Substitutions at the interface of a nanobody and a bacterial STAS/SEC14 domain protein

The starting design was a nanobody that sat across a strand and a neighbouring helix of its target, a bacterial STAS/SEC14 domain-containing protein. All structures described here were modelled, and every binding outcome is a prediction from those models rather than a measurement.

Target sequence: MQGSVWVELSGGIVIARFRGEPTEALLRETQERVLVLLQDTTRRKVLYDALEMEPPSVELTLIQQQLSEEIHKIGVKVALLVPNSRLAYLSRLAFGAGNYRVFYNDLGEAIAWLMAD

Starting nanobody: QLQLVETGGGLVKPGGSLRLSCVVSGFTLSRYAMAWVRQAPGKELEWVSTIITLSGRTYYEDSVRGRFTISTDNAKNTLYLQMSSLKPEDTAVYYCARVTGFSGDSARVSDPWGQGTQVTVSS

Structure prediction before any mutation:
């Protein structure tokens, strides 16, 4: 299934929700949308919801790692919502240089952690 | 303080062209994603086009793709919609707005802030 993403600013948090098979183009477009919506908030908090995302290749994960460097440099707190250990592993590879935390199937805990400054 | 003023609408025959303008004050347009939305009589607001102003990346609703062009002039803090090959179905009040979410190619916006500009396509 070709991948899609929903990116929105809600409650001061930028939420990116993935579905299906990711591509490099999708990851780059998501990055642009996240960065532009972060201009509308001072909270600098992002939730990546990967519950319905098909696992990316290692190559795509390394592309996301490069993209995540921009997020890390501006001090964004990142929550990653994942359905299983495979996506948790890939998420740690992609975001491990920054202020991040991985949550298994628990949106409420992810939001609570993001808001707990 | 935030103001968006839409102009450039009018009465035009099918196949005609119009250029809509949206002059923005209270924020720097080049930092944001901007969209045109429209509302026909008795219908809900519908998304038309989006631009991420910094990169210039654009998106279009299927029915206007190839006929409408969204653009900006950052020096004038102004968003444009060049419309060509206009059809009666394009008749609506057009609003510009700041994007607050993306779903696929389409966008969700904050409520329109100005009066909008009426486009009427009629023979």

Residues are numbered sequentially along each chain, not by an antibody scheme. In the nanobody's CDR3 loop, T100 and F102 made backbone hydrogen bonds with L9 and V7 of the target strand, while S103 rested against target W6 and R108 formed a salt bridge with target E8. The F102 ring reached R33, V36 and L37 of the target helix. Along that helix, binder S55 and R57 met E32, R57 also met E29, and binder Y32 and R98 met D40. Each step altered the best design so far, called the template.

Step 1 combined R31K, I52Y and S103I, one in each CDR, and predicted affinity was lower. Binder R31 had grazed target V36 and Q39, I52 had grazed E32 and R33, and S103 had lain against W6. The variant could not be placed reliably, and no single substitution can be blamed.

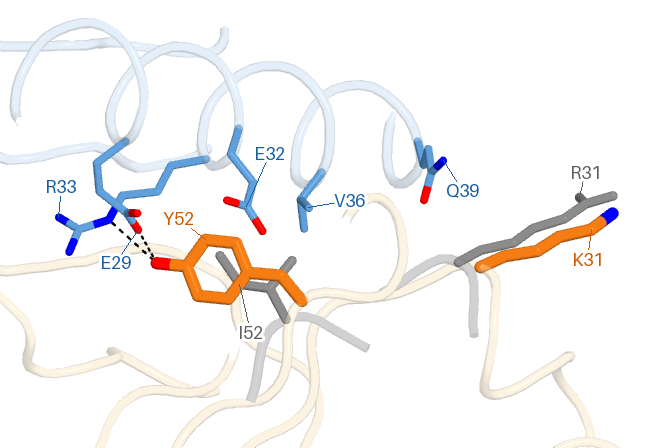
I52Y and R31K are shown with old side chains in gray, new ones in orange, and target E29, E32, R33, V36 and Q39 in blue. These views use one predicted model apiece and draw its polar contacts as dashes; only those that persist from model to model count as bonds in the text.

Step 2, F102I in CDR3, underperformed in silico. A smaller, branched side chain replaced the ring that had spanned target R33, V36 and L37, and the binding mode became uncertain.

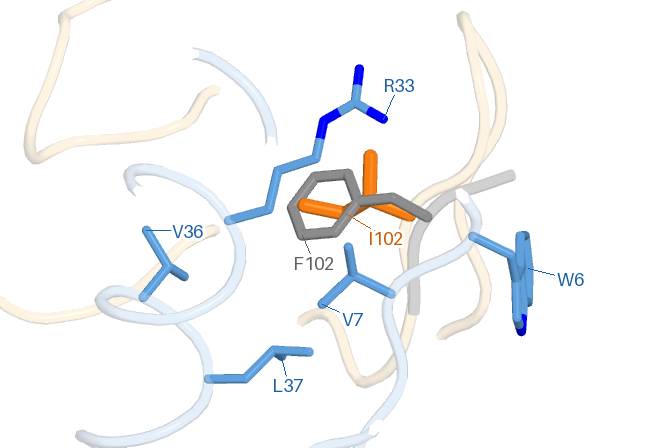
F102I is shown with target V7, R33, V36 and L37.

In step 3, F102V was predicted to be deleterious. Valine offers still less nonpolar surface to the helix, although there was no dependable model in which to check its contacts.

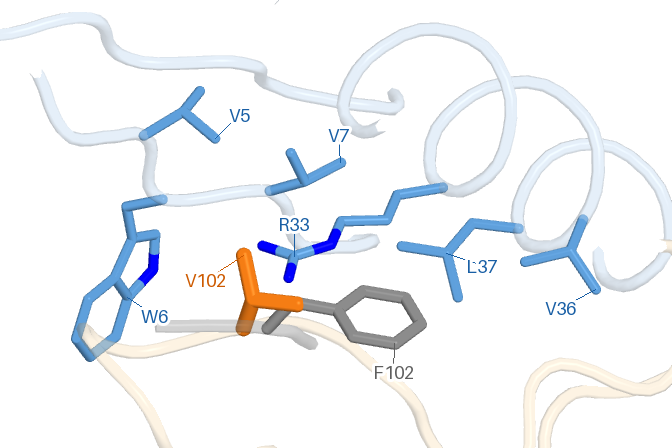
F102V is overlaid on the template's pose near target R33, V36 and L37.

Step 4 joined S55K and R57T in CDR2 with S103G in CDR3, for a predicted gain. Binder K55 lay against target E32, where serine had made a hydrogen bond. T57 hydrogen-bonded to E32, replacing arginine's salt bridges to E29 and E32, and G103 only brushed target V5, W6 and R33. Elsewhere, binder I52 settled against target E32 and V36, and binder Y59 against R33, while binder G104 lost its backbone bond to R33. Closer packing along the helix may have outweighed the lost salt bridges. All three substitutions entered the template.

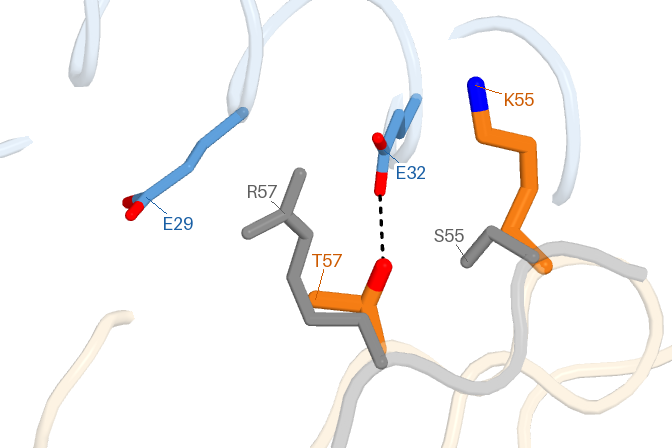
R57T and S55K are shown beside target E29 and E32.

Step 5 made F102I in this new template, and predicted affinity was much higher. Isoleucine kept phenylalanine's backbone bonds to target V7 and R33 and its contact with R33 and L37, but no longer pressed on V36. These contacts do not explain so large a gain, but the contrast with step 2 shows how a substitution's effect can depend on the surrounding sequence. I102 was carried forward.

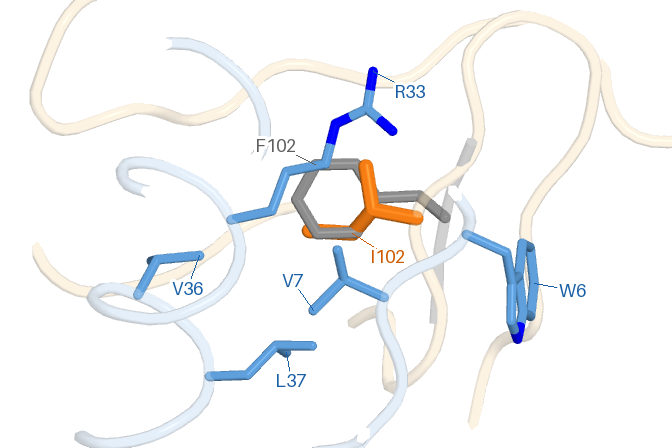
F102I is shown among target W6, V7, R33, V36 and L37.

Step 6, the reversion G103S, brought a large predicted loss. Glycine's light contacts with target V5, W6 and R33 gave way to an unreliable placement. Serine had been accommodated in the starting design, so the need for glycine's small size or backbone freedom probably arose with the other substitutions.

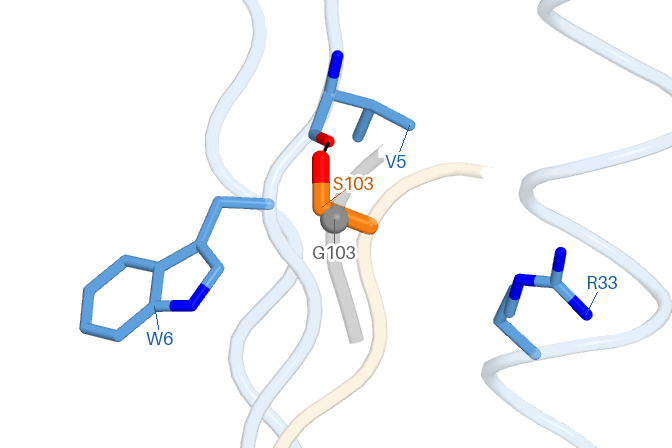
G103S is shown near target V5, W6 and R33.

With A107G in step 7, the nanobody was expected to be a much weaker binder. This CDR3 alanine had only skimmed target W6, yet without it no clear binding mode emerged. Glycine may have made the loop too flexible.

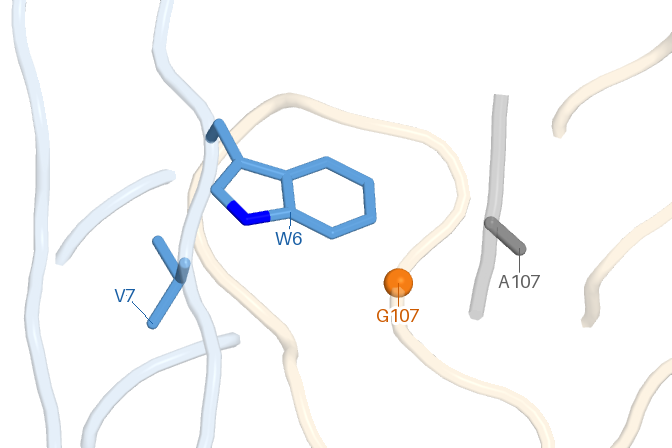
A107G is overlaid on the template's pose beside target W6.

In step 8, I102L lowered predicted affinity. Leucine retained the backbone bond to target V7 and still leaned on R33, but lost the hydrogen bond to R33 and the contact with L37. Because the two side chains are isomers, shape was the likely cause.

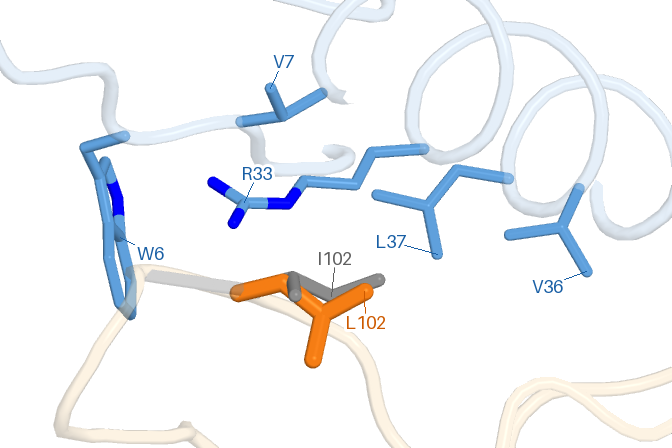
I102L is shown with target V7, R33 and L37.

Step 9 introduced G104P in CDR3, which was predicted to be strongly deleterious. Like glycine, proline lightly touched target V5 and R33, and it also approached S4, but binder I102 lost contact with target L37. Proline's constrained backbone may have reshaped the loop.

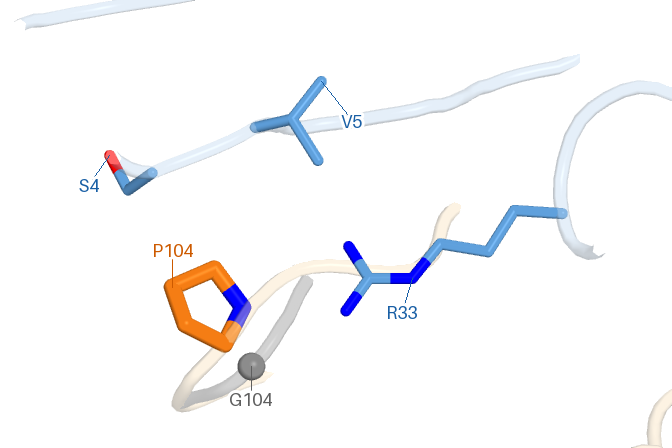
G104P is shown near target S4, V5 and R33.

A107V, in step 10, underperformed the template in silico. Valine touched target W6 as lightly as alanine had, while packing was lost between binder I102 and target L37 and between binder R108 and target E8. Together with step 7, this suggested that alanine supported the loop's shape better than a smaller or larger residue.

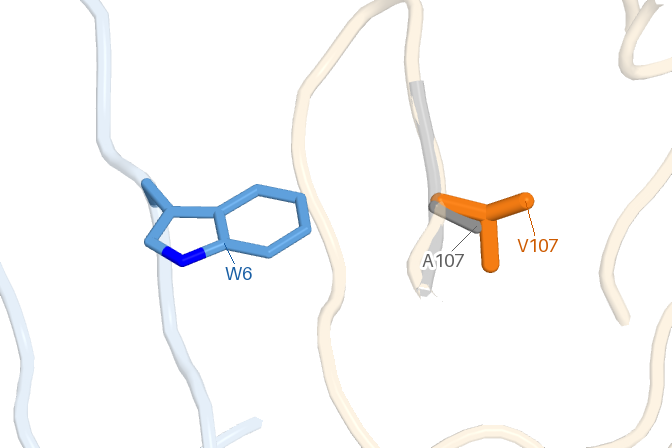
A107V is shown beside target W6.

Step 11 made Y59R in CDR2, with a large predicted loss. Tyrosine had lain against target R33 and hydrogen-bonded to it. Arginine formed a salt bridge with target E29 instead, but brought its positive charge close to R33. Repulsion and lost packing plausibly cost more than the new pair returned.

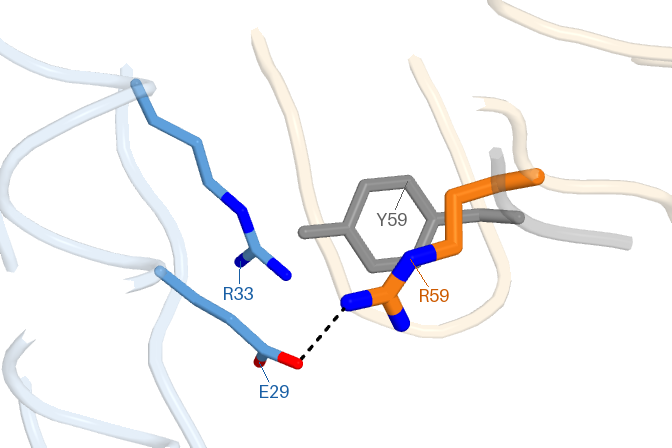
Y59R is shown with target E29 and R33.

Step 12 made Y32K in CDR1, which was predicted to be beneficial. Tyrosine had rested against target D40, whereas lysine formed a salt bridge with it, and binder R98 gave up its own. Binder R108 lost its packing against target E8, but new hydrogen bonds linked binder K55 to target E32 and binder Y59 to target E29. Pairing with D40 from CDR1 may have seated the nanobody better along the helix. K32 joined the template.

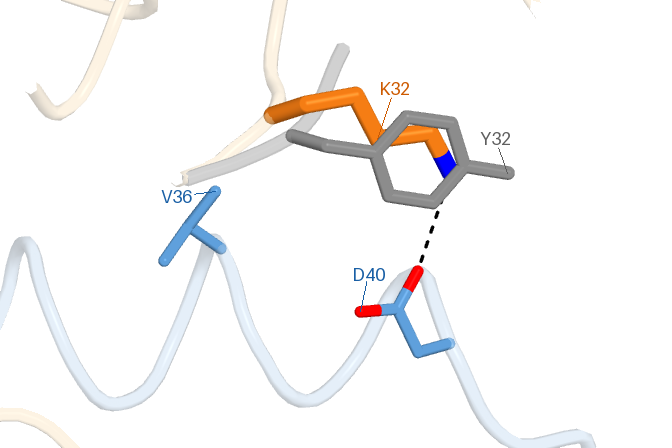
Y32K is shown beside target V36 and D40.

The I102V variant of step 13 was expected to be a weaker binder. Valine preserved the backbone bonds and the contact with target R33 but, being one carbon shorter, apparently could not reach L37.

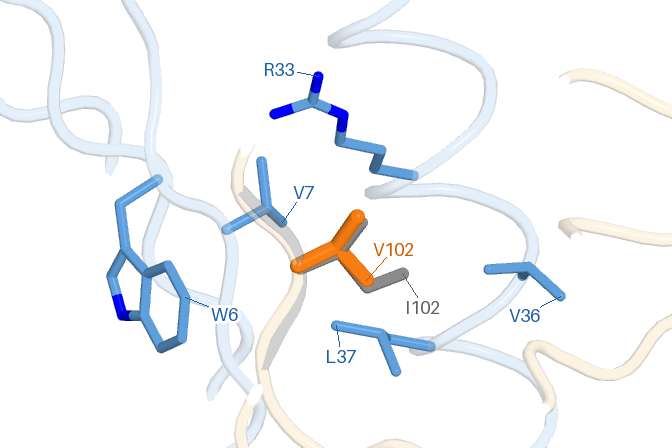
I102V is shown with target V7, R33 and L37.

In step 14, G101Y left predicted affinity far lower. This CDR3 glycine had run lightly past target W6, V7 and E8, between the binder residues bonded to the strand. The variant had no trustworthy placement, perhaps because a ring obstructed that pairing.

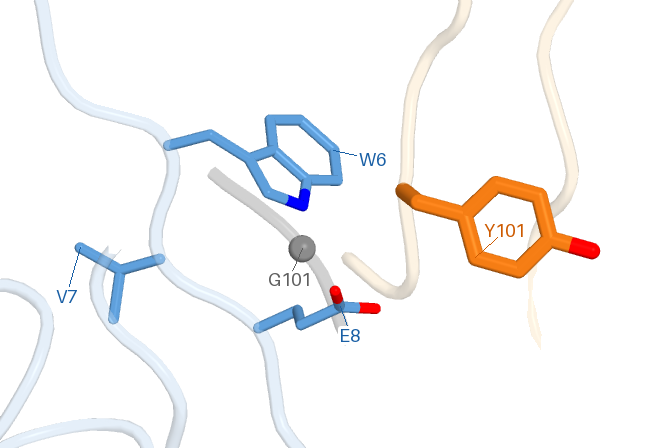
G101Y is overlaid on the template's pose along target W6, V7 and E8.

Step 15, I52N in CDR2, underperformed by a wide margin in silico. Isoleucine had nestled against target E32, R33 and V36, and with asparagine the complex was poorly defined. A polar amide probably suited neither the valine nor the hydrocarbon stems of the charged residues.

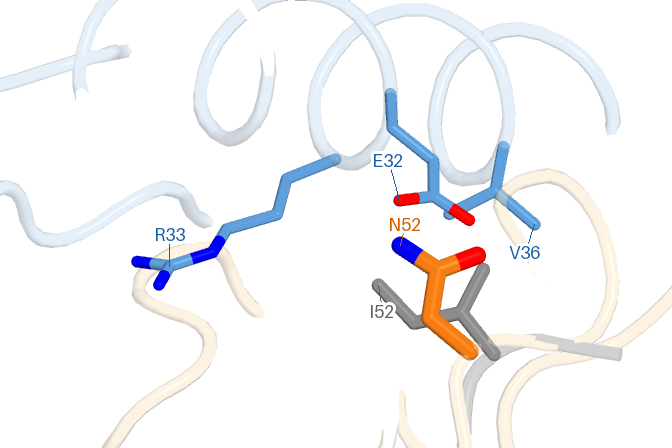
I52N is overlaid on the template's pose near target E32, R33 and V36.

Step 16 combined L29I, I102F and V109P, for a large predicted loss. Binder L29 in CDR1 and V109 in CDR3 had made no persistent target contact, whereas I102 had linked strand and helix. The new contacts could not be assigned. Step 5 makes the phenylalanine a suspect, but the other substitutions may also have disturbed the loops.

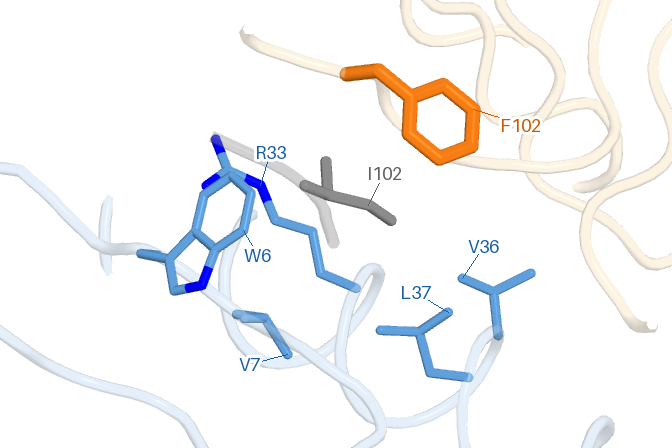
I102F is overlaid on the template's pose near target V7, R33, V36 and L37.

T57S, T100L and G103Y, made together in step 17, were predicted to be strongly deleterious. Binder T57 had bonded to target E32, T100 had paired with the L9 backbone, and G103 had brushed V5, W6 and R33. Bulk at position 103 would be a cause consistent with step 6, but the placement was uncertain and the effects could not be separated.

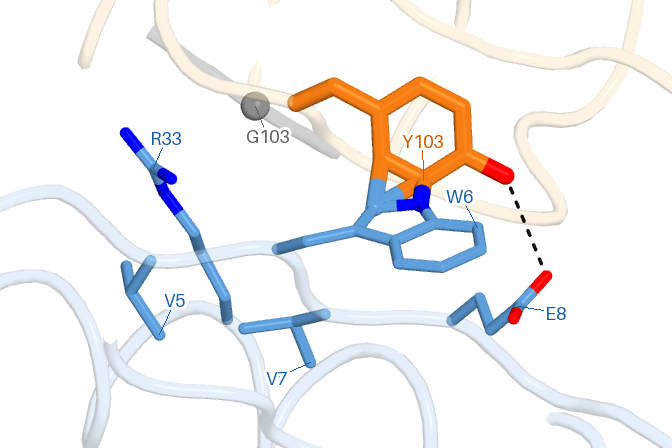
G103Y is shown with target V5, W6, V7, E8 and R33.

The best design overall was the template from step 12, carrying Y32K, S55K, R57T, F102I and S103G. Its modelled interface was well defined, and its predicted affinity was far higher than that of the starting design.

Final nanobody: QLQLVETGGGLVKPGGSLRLSCVVSGFTLSRKAMAWVRQAPGKELEWVSTIITLKGTTYYEDSVRGRFTISTDNAKNTLYLQMSSLKPEDTAVYYCARVTGIGGDSARVSDPWGQGTQVTVSS

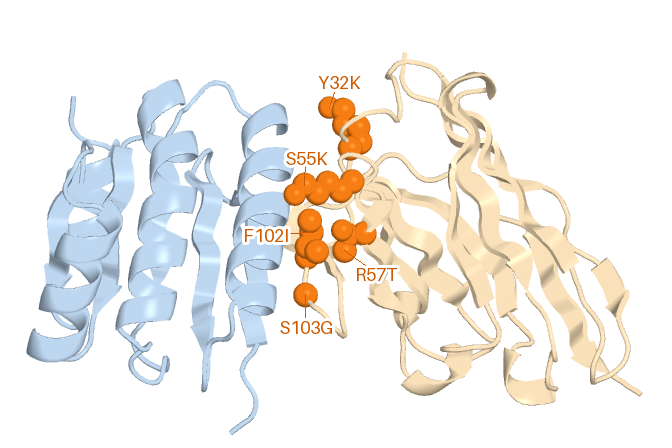
The final complex is shown with the target in pale blue, the binder in pale orange and side chains that differ from the start as orange spheres.

Against this target, the predictions favor a CDR3 whose backbone pairs with target L9 and V7 through positions 100 and 102, with R108 meeting target E8. Once K55, T57 and G103 are present, they prefer isoleucine at 102, reaching target R33 and L37, over leucine, valine or phenylalanine. They also favor glycine at 101, 103 and 104 and alanine at 107, although these residues make little contact.

Along the helix, the predictions favor an aliphatic side chain at binder position 52, lysine at 55 and threonine at 57 beside target E32, tyrosine at 59 against target R33, and lysine at 32 opposite target D40. They disfavor a small polar residue at 52, a positive charge at 59, and added bulk or proline in the glycine-rich stretch of CDR3.